Designing an antibody against a RelE-family toxin

How does an antibody grip a surface where oily side chains lie among charged ones? Covering the first sheds water favourably, while burying the second is costly without a polar partner. This is the problem posed by a mostly helical site on the target, the RelE-family toxin of a Capnocytophaga toxin-antitoxin system.

Target sequence: MKTKWTINAKLALFNTLDYWTERNDSETYSNKIIVETEKALKEIQENPYQKKYYSEKINLYLKIFFKGKFALYYRIIEEETTIWIIDFRSTKQKPLF

Starting antibody variable domains: VH: EVQLVESGGGLVQPGGSLRLSCAASEFTESFITMSWVRQAPGKGLEWVSVIYYSILEFYADSVKGRFTISRDSSKNTLYLQMNSLRAEDTAVYYCARVKNLAILAYWGQGTLVTVSS VL: DIQMTQPPSPLFASVGDRVTITCRASQSIGYSLAWYQQKPGKAPKLLIYKASTLQSGVPSRFSGSGSETEFTLTISSLQPDDFATYYCQQTYTVLPTFGQGTKVEIK

Here is the predicted structure of the unmutated complex.
């Protein structure tokens, strides 16, 4: 399956990277977030149907990564053979479920 | 200082395709932010596309669905695949390295794309 | 999208003049603004970012000011090398946009 990002999800990740780059006056931590995000996306592609982290009510899957610090929310559209990344959040934010 | 060299420009008919390349002296990091900016003859600068951290792609509305920004993971090369070309796509195309998410700190010298019958 | 508006071109000036170029954003962008210089046949060159921060290697006669929706690039004493087109760019969103440019020409 290929992955695609909604505009909301792209902006959410971008804002997170911008926040840490500005706070630290350095891209070092933002680069680590990117590395971990790429790793999480690969893991999702290898095993997308993880029922343990799935909400039937809103039809969303959750992938927590980077030592529990961040979360990807995704939806599987089988008709398109596509995994849609719906949101990106810090685990300090209110979870979607 | 990063040196950027664009290539792949030329004359193409409407509806045709071209692939532009941007070679950098070093893309030493795995994740880099790069942009394509164009300038029609005698006109101003127009943003075309950006790829943030090698994974987040954004496009101007005028090129969505026709152009694709990409990077070869094994090479220091940025690409712009341009399909369904139109006369209004005629421009000099610059690649640029982005600093702090939107600041175009380093620019190539540009490559000319002419879309004409 | 955020529209960036610059004054009509050309702006005529003489060597030694104080030159002021303005840029207006269609909505507040804080201080997220960059200025570029472009000479004919050349790629643009970054002058100023974050409204007032001078890029390394840019002469101190260039300065930037403003915030929110109104921004100014000032050349305190115009030099022969400064006859060029100047573009503002918002750096507030992931979808950067440019002003249409202001050409500074010899009077």
């Amino acid at each position: 399956m290929k992955t695609k990002w909604t505009i909301n999800a792209k902006l959410a990740l971008f804002n997170t990277l911008d926040y840490w780059t500005e706070r630290n006056d350095s891209e070092t931590y933002s680069n680590k977030i990117i590395v971990e995000t790429e790793k999480a996306l690969k893991e999702i592609q290898e095993n997308p149907y993880q029922k343990k982290y799935y909400s039937e009510k809103i039809n969303l899957y959750l992938k927590i990564f980077f030592k529990g610090k961040f979360a990807l929310y995704y939806r599987i559209i089988e008709e398109e053979t596509t995994i849609w990344i719906i949101d990106f959040r810090s685990t300090k934010q209110k979870p979607l479920f | 200082e990063v040196q950027l060299v664009e290539s792949g420009g030329g004359l193409v008919q409407p509806g045709g395709s071209l692939r532009l390349s941007c070679a950098a002296s070093e893309f030493t990091e795995s994740f880099i932010t790069m942009s394509w900016v164009r300038q029609a003859p005698g006109k101003g600068l127009e943003w075309v596309s950006v790829i943030y951290y090698s994974i987040l792609e954004f496009y101007a509305d005028s090129v969505k669905g026709r152009f694709t920004i990409s990077r070869d993971s094994s090479k220091n090369t940025l690409y712009l695949q341009m399909n369904s070309l139109r006369a209004e796509d005629t421009a000099v195309y610059y690649c640029a390295r982005v600093k702090n998410l939107a600041i175009l700190a380093y620019w190539g010298q540009g490559t000319l794309v002419t879309v004409s019958s | 999208d955020i529209q960036m508006t610059q004054p009509p071109s050309p702006l005529f000036a003489s060597v030694g003049d104080r030159v002021t170029i303005t840029c207006r954003a269609s909505q507040s962008i804080g201080y997220s603004l960059a200025w570029y210089q472009q000479k004919p046949g050349k790629a643009p060159k970054l002058l100023i970012y974050k409204a007032s921060t001078l890029q390394s290697g840019v002469p101190s006669r260039f300065s930037g000011s403003g915030s929110e929706t109104e921004f100014t690039l000032t050349i305190s004493s115009l030099q022969p090398d400064d006859f060029a087109t100047y573009y503002c760019q918002q750096t507030y969103t992931v979808l950067p946009t440019f002003g249409q440019g202001t050409k500074v020409e010899i009077k």

All structures, and the binding effects read from them, are computed rather than measured. Numbering runs sequentially along each chain, and residues marked heavy-chain or light-chain belong to the antibody. Each variant is made from and compared with the current lead, initially the starting design.

Variant 1. Problem: Would light-chain Lys50→Met, in CDR-L2, likely compromise the antibody's hold on the target? Solution: Yes, a weaker hold is predicted, and lysine stays. The substitution removes a salt bridge to target Glu22, and the resulting complex cannot be modelled reliably. Positive charge probably suits this acidic part of the target.

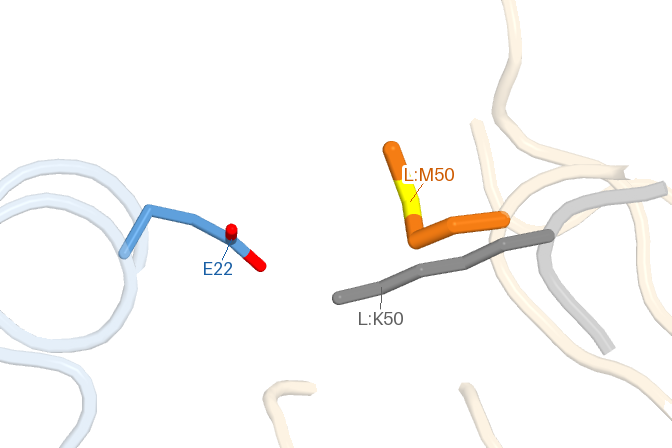
Light-chain Lys50→Met near target Glu22, with the old side chain gray, the new one orange and the target's residues blue. Here and below, any dashes link polar atoms that lie close in one sampled model; the discussion ignores those that don't recur across predictions.

Variant 2. Problem: Characterise the effect of heavy-chain Ile55→Gly, in CDR-H2, on binding. Solution: Unfavourable: predicted binding suffers, and the current lead stands. Isoleucine rests against target Ile34, whereas the glycine variant's placement is uncertain. Removing the side chain plausibly sacrifices hydrophobic contact and loosens the loop.

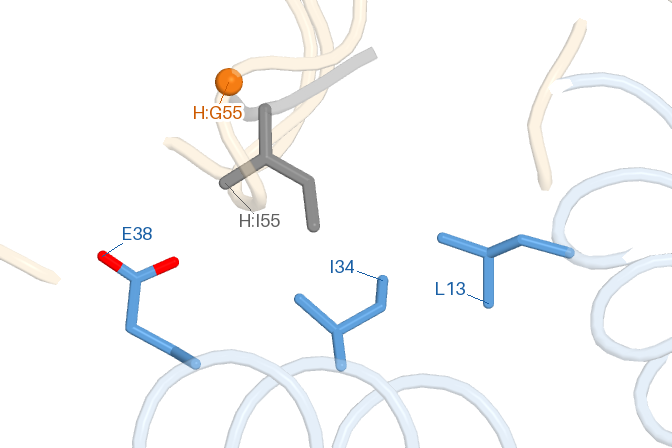
Heavy-chain Ile55→Gly with target Leu13, Ile34 and Glu38.

Variant 3. Problem: Could you check whether heavy-chain Tyr53→Ile, in CDR-H2, gives the target a stronger partner than the current lead? Solution: No, an equivalent one is predicted, so tyrosine stays. Tyrosine meets target Leu17 and Ile34, and isoleucine keeps only the latter. The antibody shifts, and light-chain Lys50 loses its salt bridge, but heavy-chain Ile55 reaches target Leu41 and heavy-chain Asn100 engages target Thr21 and Glu27. Gains and losses appear to cancel.

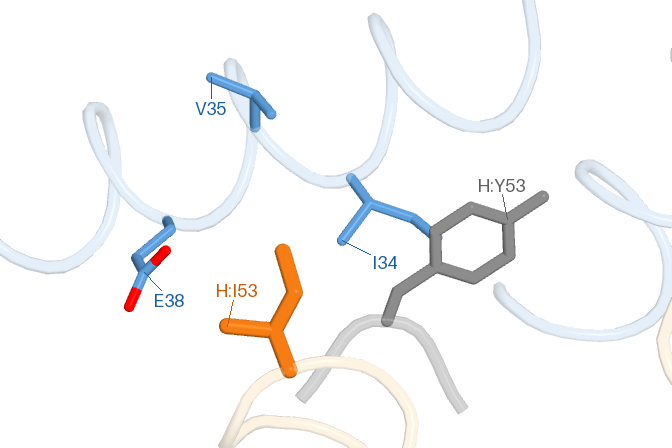
Heavy-chain Tyr53→Ile with target Ile34, Val35 and Glu38, the old antibody overlaid on the new pose.

Variant 4. Problem: Would heavy-chain Leu101→Glu, in CDR-H3, likely compromise the hold? Solution: Yes, the modelled hold weakens, and the substitution is dropped. Leucine lies against target Phe14, while glutamate yields no dependable arrangement. A carboxylate is presumably a poor match for an aromatic face with the target's acidic Asp18 nearby.

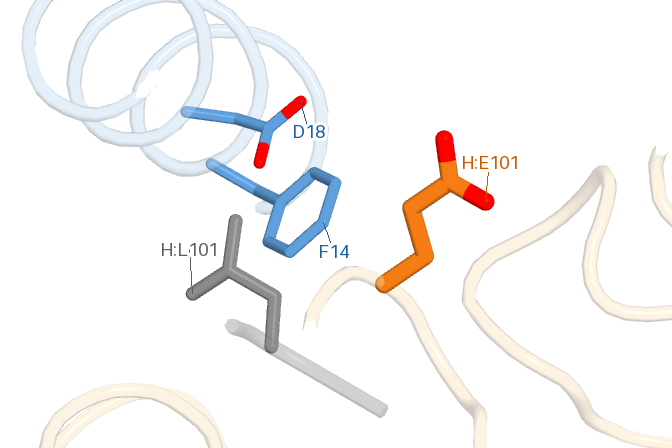
Heavy-chain Leu101→Glu with target Phe14 and Asp18.

Variant 5. Problem: Characterise the effect of light-chain Val94→Ala, in CDR-L3. Solution: Favourable: predicted binding improves, and this becomes the current lead. Valine touches target Leu11 and Phe14, alanine only Phe14, and heavy-chain Phe31 also parts from target Glu38. These losses do not explain the improvement.

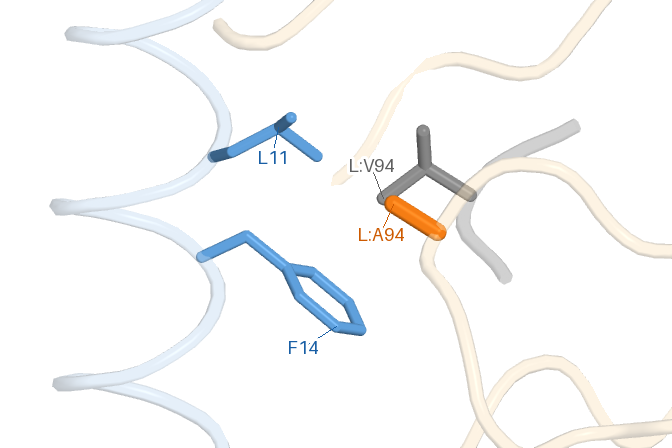
Light-chain Val94→Ala with target Leu11 and Phe14.

Variant 6. Problem: Does heavy-chain Asn100→Thr, in CDR-H3, give the target a stronger partner? Solution: No, the computed result is about equal, and asparagine remains. It only grazes target Thr21, Glu22 and Glu27, and threonine grazes Thr21 alone. Neither polar side chain seems to contribute much here.

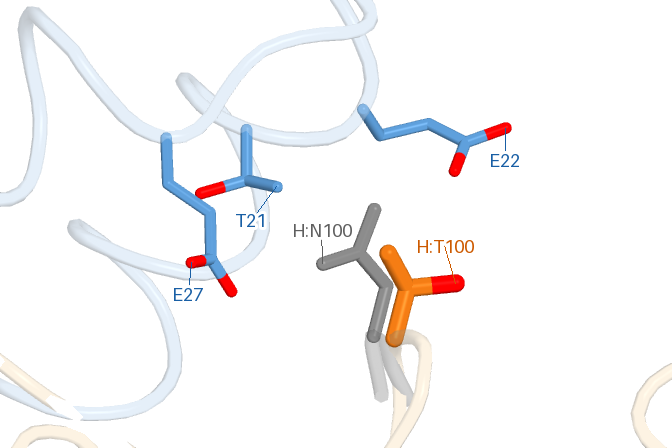
Heavy-chain Asn100→Thr with target Thr21, Glu22 and Glu27.

Variant 7. Problem: Would light-chain Ser32→Arg, in CDR-L1, likely compromise the hold? Solution: Unlikely; the hold is predicted to tighten greatly, making this the current lead. Serine has no consistent contact, whereas arginine forms a salt bridge with target Asp18 and lies against Glu22. Its reach and positive charge probably suit these acids, a helical turn apart. The antibody also resettles: heavy-chain Ile32 takes over from heavy-chain Phe31 against target Asn31 and Ile34, and heavy-chain Tyr52 gains contact with target Ile34.

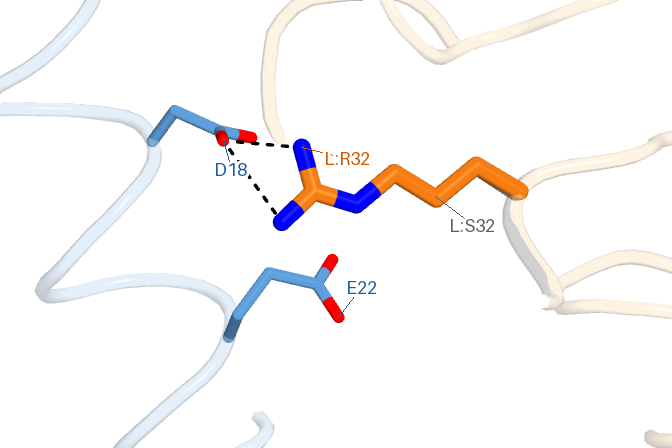
Light-chain Ser32→Arg with target Asp18 and Glu22, the old antibody overlaid on the new pose.

Variant 8. Problem: Characterise the effect of light-chain Ala94→Pro, in CDR-L3. Solution: Neutral: predicted binding is essentially unaltered, so alanine is kept. Both residues sit against target Phe14, suggesting that either compact, unbranched side chain serves.

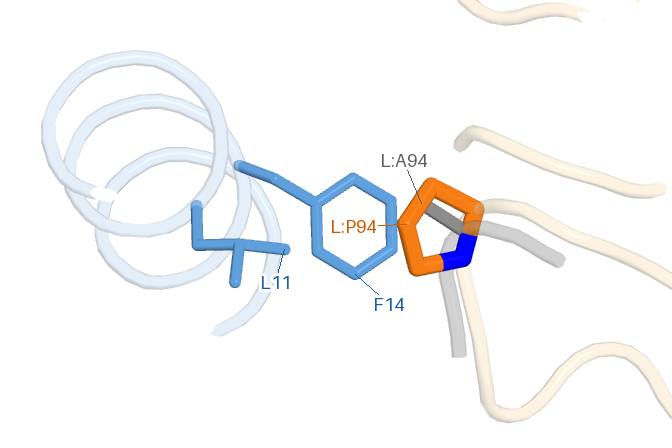
Light-chain Ala94→Pro with target Leu11 and Phe14.

Variant 9. Problem: Could you check whether light-chain Thr93→Met, in CDR-L3, makes a stronger partner? Solution: No, a comparable one is expected, and threonine stays. Each residue merely brushes target Phe14, so the longer, oilier side chain apparently finds nothing more to cover.

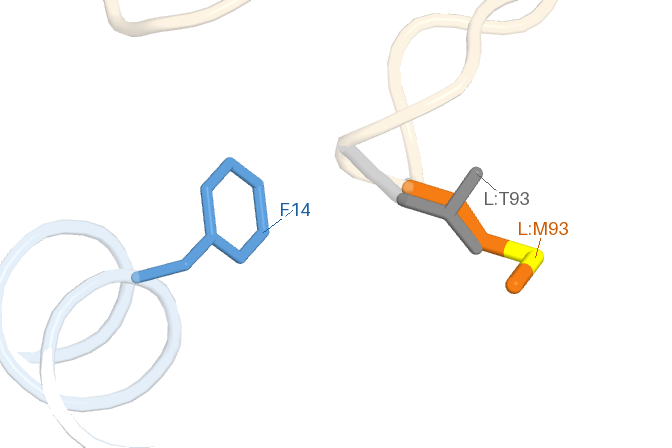
Light-chain Thr93→Met with target Phe14.

Variant 10. Problem: Would heavy-chain Tyr53→Trp, in CDR-H2, likely compromise the hold? Solution: Yes, it is predicted to loosen, and the current lead stands. Tyrosine now contacts target Ile34 and Glu38. Tryptophan keeps Ile34, trades Glu38 for Leu17 and hydrogen-bonds to target Asn31. The pose changes, restoring the contacts of heavy-chain Phe31 at the expense of those that heavy-chain Ile32 and Tyr52 gain in variant 7. The larger ring may push the antibody out of a better arrangement.

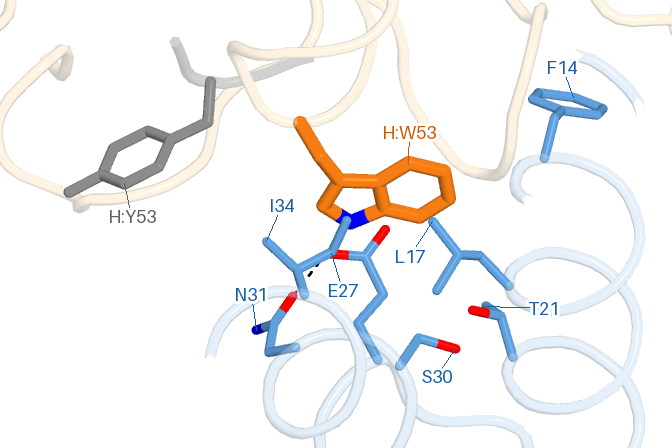
Heavy-chain Tyr53→Trp with target residues including Leu17, Asn31 and Ile34, the old antibody overlaid on the new pose.

Variant 11. Problem: Characterise the effect of heavy-chain Leu101→Met, in CDR-H3. Solution: Neutral: modelled binding hardly changes, and leucine remains. Both cover target Phe14, Leu17 and Asp18. Methionine adds target Thr21, and heavy-chain Asn100 gains a hydrogen bond to the backbone of target Glu27, without evident benefit. Given the glutamate result, hydrophobic character seems to matter more than exact shape.

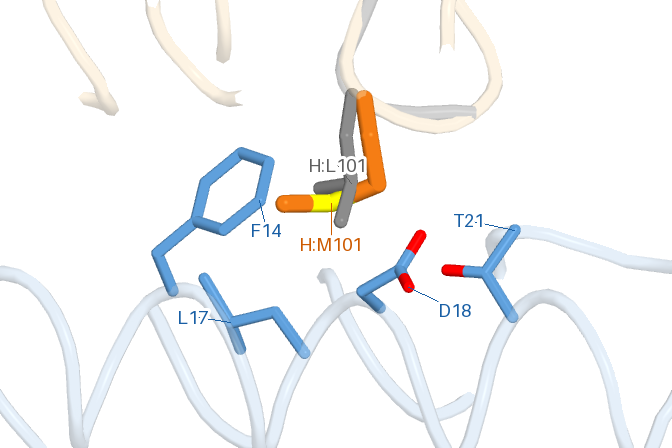
Heavy-chain Leu101→Met with target Phe14, Leu17, Asp18 and Thr21.

Variant 12. Problem: Does heavy-chain Tyr52→Asn, in CDR-H2, give the target a stronger partner? Solution: No, a far weaker one is predicted, so tyrosine is retained. Its ring spans target Phe14 and Ile34, while asparagine scarcely reaches Leu17 and Ile34. Heavy-chain Ile32 and Ile55 both lose target Ile34, and the latter exchanges its backbone hydrogen bond to target Trp5 for simple packing. The ring probably fills hydrophobic space and supports its neighbours.

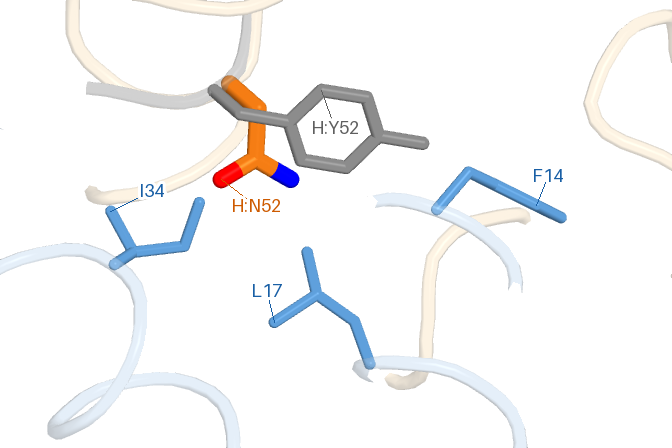
Heavy-chain Tyr52→Asn with target Phe14, Leu17 and Ile34.

Variant 13. Problem: Would heavy-chain Leu56→Ile, in CDR-H2, likely compromise the hold? Solution: Unlikely; a tighter hold is predicted, and this becomes the current lead. Isoleucine keeps leucine's contacts with target Lys10 and Leu13 and adds Trp5. Heavy-chain Glu57 gains a salt bridge to target Lys10, and heavy-chain Ile55 and Phe58 reach target Leu13 and Leu11 respectively, although heavy-chain Tyr52 loses target Ile34. Branching nearer the backbone may seat the whole loop better.

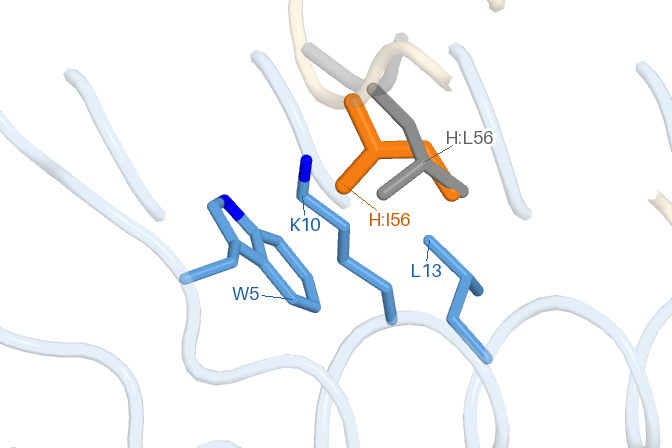
Heavy-chain Leu56→Ile with target Trp5, Lys10 and Leu13.

Variant 14. Problem: Characterise the effect of heavy-chain Tyr53→Asn, in CDR-H2. Solution: Neutral: computed binding is about the same, and tyrosine stays. The ring lies across target Ile34, Val35 and Glu38, whereas asparagine keeps Ile34 and hydrogen-bonds to Glu38. That bond may offset the lost packing.

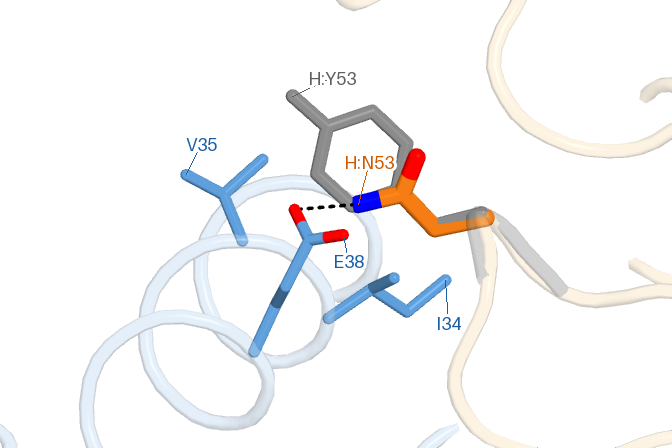
Heavy-chain Tyr53→Asn with target Ile34, Val35 and Glu38.

Variant 15. Problem: Could you check whether heavy-chain Ser54→Lys, in CDR-H2, makes a stronger partner? Solution: No, an equivalent one is predicted, leaving serine in place. Serine hydrogen-bonds to target Glu38. Lysine lies along that glutamate and forms a salt bridge with it, but also approaches target Lys42, where repulsion may cancel the gain.

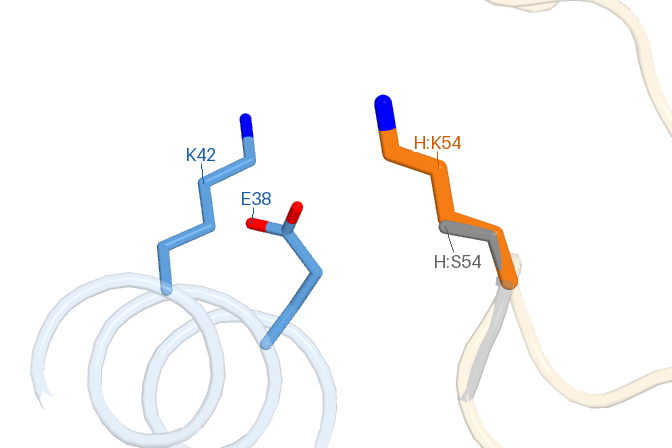
Heavy-chain Ser54→Lys with target Glu38 and Lys42.

Variant 16. Problem: Would light-chain Arg32→Phe, in CDR-L1, likely compromise the hold? Solution: Yes, the predicted hold weakens severely, and arginine is kept. In the current lead it forms salt bridges with target Asp18 and Glu22, while phenylalanine only leans on Glu22. Bulk apparently cannot stand in for positive charge.

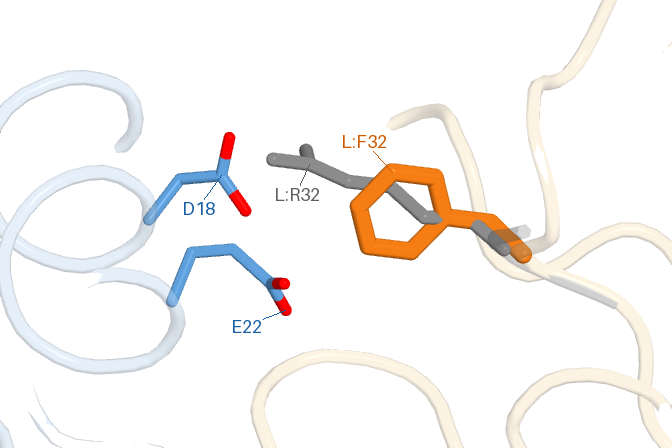
Light-chain Arg32→Phe with target Asp18 and Glu22.

The best design overall carries light-chain Val94→Ala, light-chain Ser32→Arg and heavy-chain Leu56→Ile. It is predicted to bind far better than the starting antibody, and its interface is modelled with confidence.

Final sequences: VH: EVQLVESGGGLVQPGGSLRLSCAASEFTESFITMSWVRQAPGKGLEWVSVIYYSIIEFYADSVKGRFTISRDSSKNTLYLQMNSLRAEDTAVYYCARVKNLAILAYWGQGTLVTVSS VL: DIQMTQPPSPLFASVGDRVTITCRASQSIGYRLAWYQQKPGKAPKLLIYKASTLQSGVPSRFSGSGSETEFTLTISSLQPDDFATYYCQQTYTALPTFGQGTKVEIK

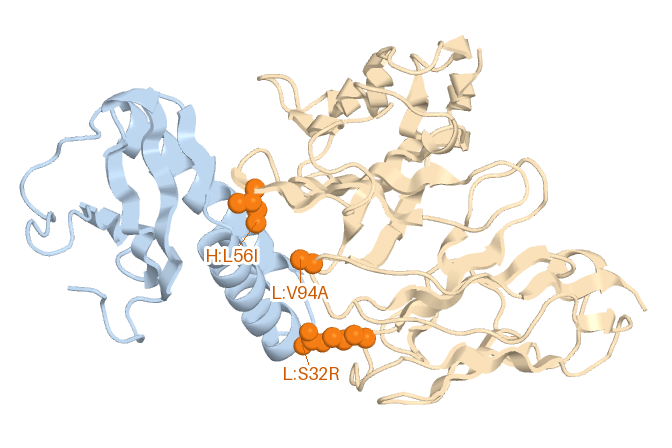
The whole final complex, with the target pale blue, the antibody pale orange and the side chains that differ from the start as orange spheres.

What does this target want from a binder? The predictions favour positive charge facing its acids, above all light-chain Arg32 against target Asp18 and Glu22, along with light-chain Lys50, which pairs with target Asp25 in the final model. For the oily patch around target Leu13, Phe14, Leu17 and Ile34, they favour an aromatic ring at heavy-chain 52, isoleucine at heavy-chain 55 and 56, and leucine or methionine at heavy-chain 101. Light-chain 94 does better with alanine or proline than with valine.

Heavy-chain 53 accepts tyrosine, isoleucine or asparagine, and the substitutions tried at heavy-chain 54 and 100 and light-chain 93 make little difference. The predictions argue against tryptophan at heavy-chain 53, against neutral replacements for the basic residues at light-chain 32 and 50, and against swapping the hydrophobic anchors at heavy-chain 52, 55 and 101 for small or acidic residues.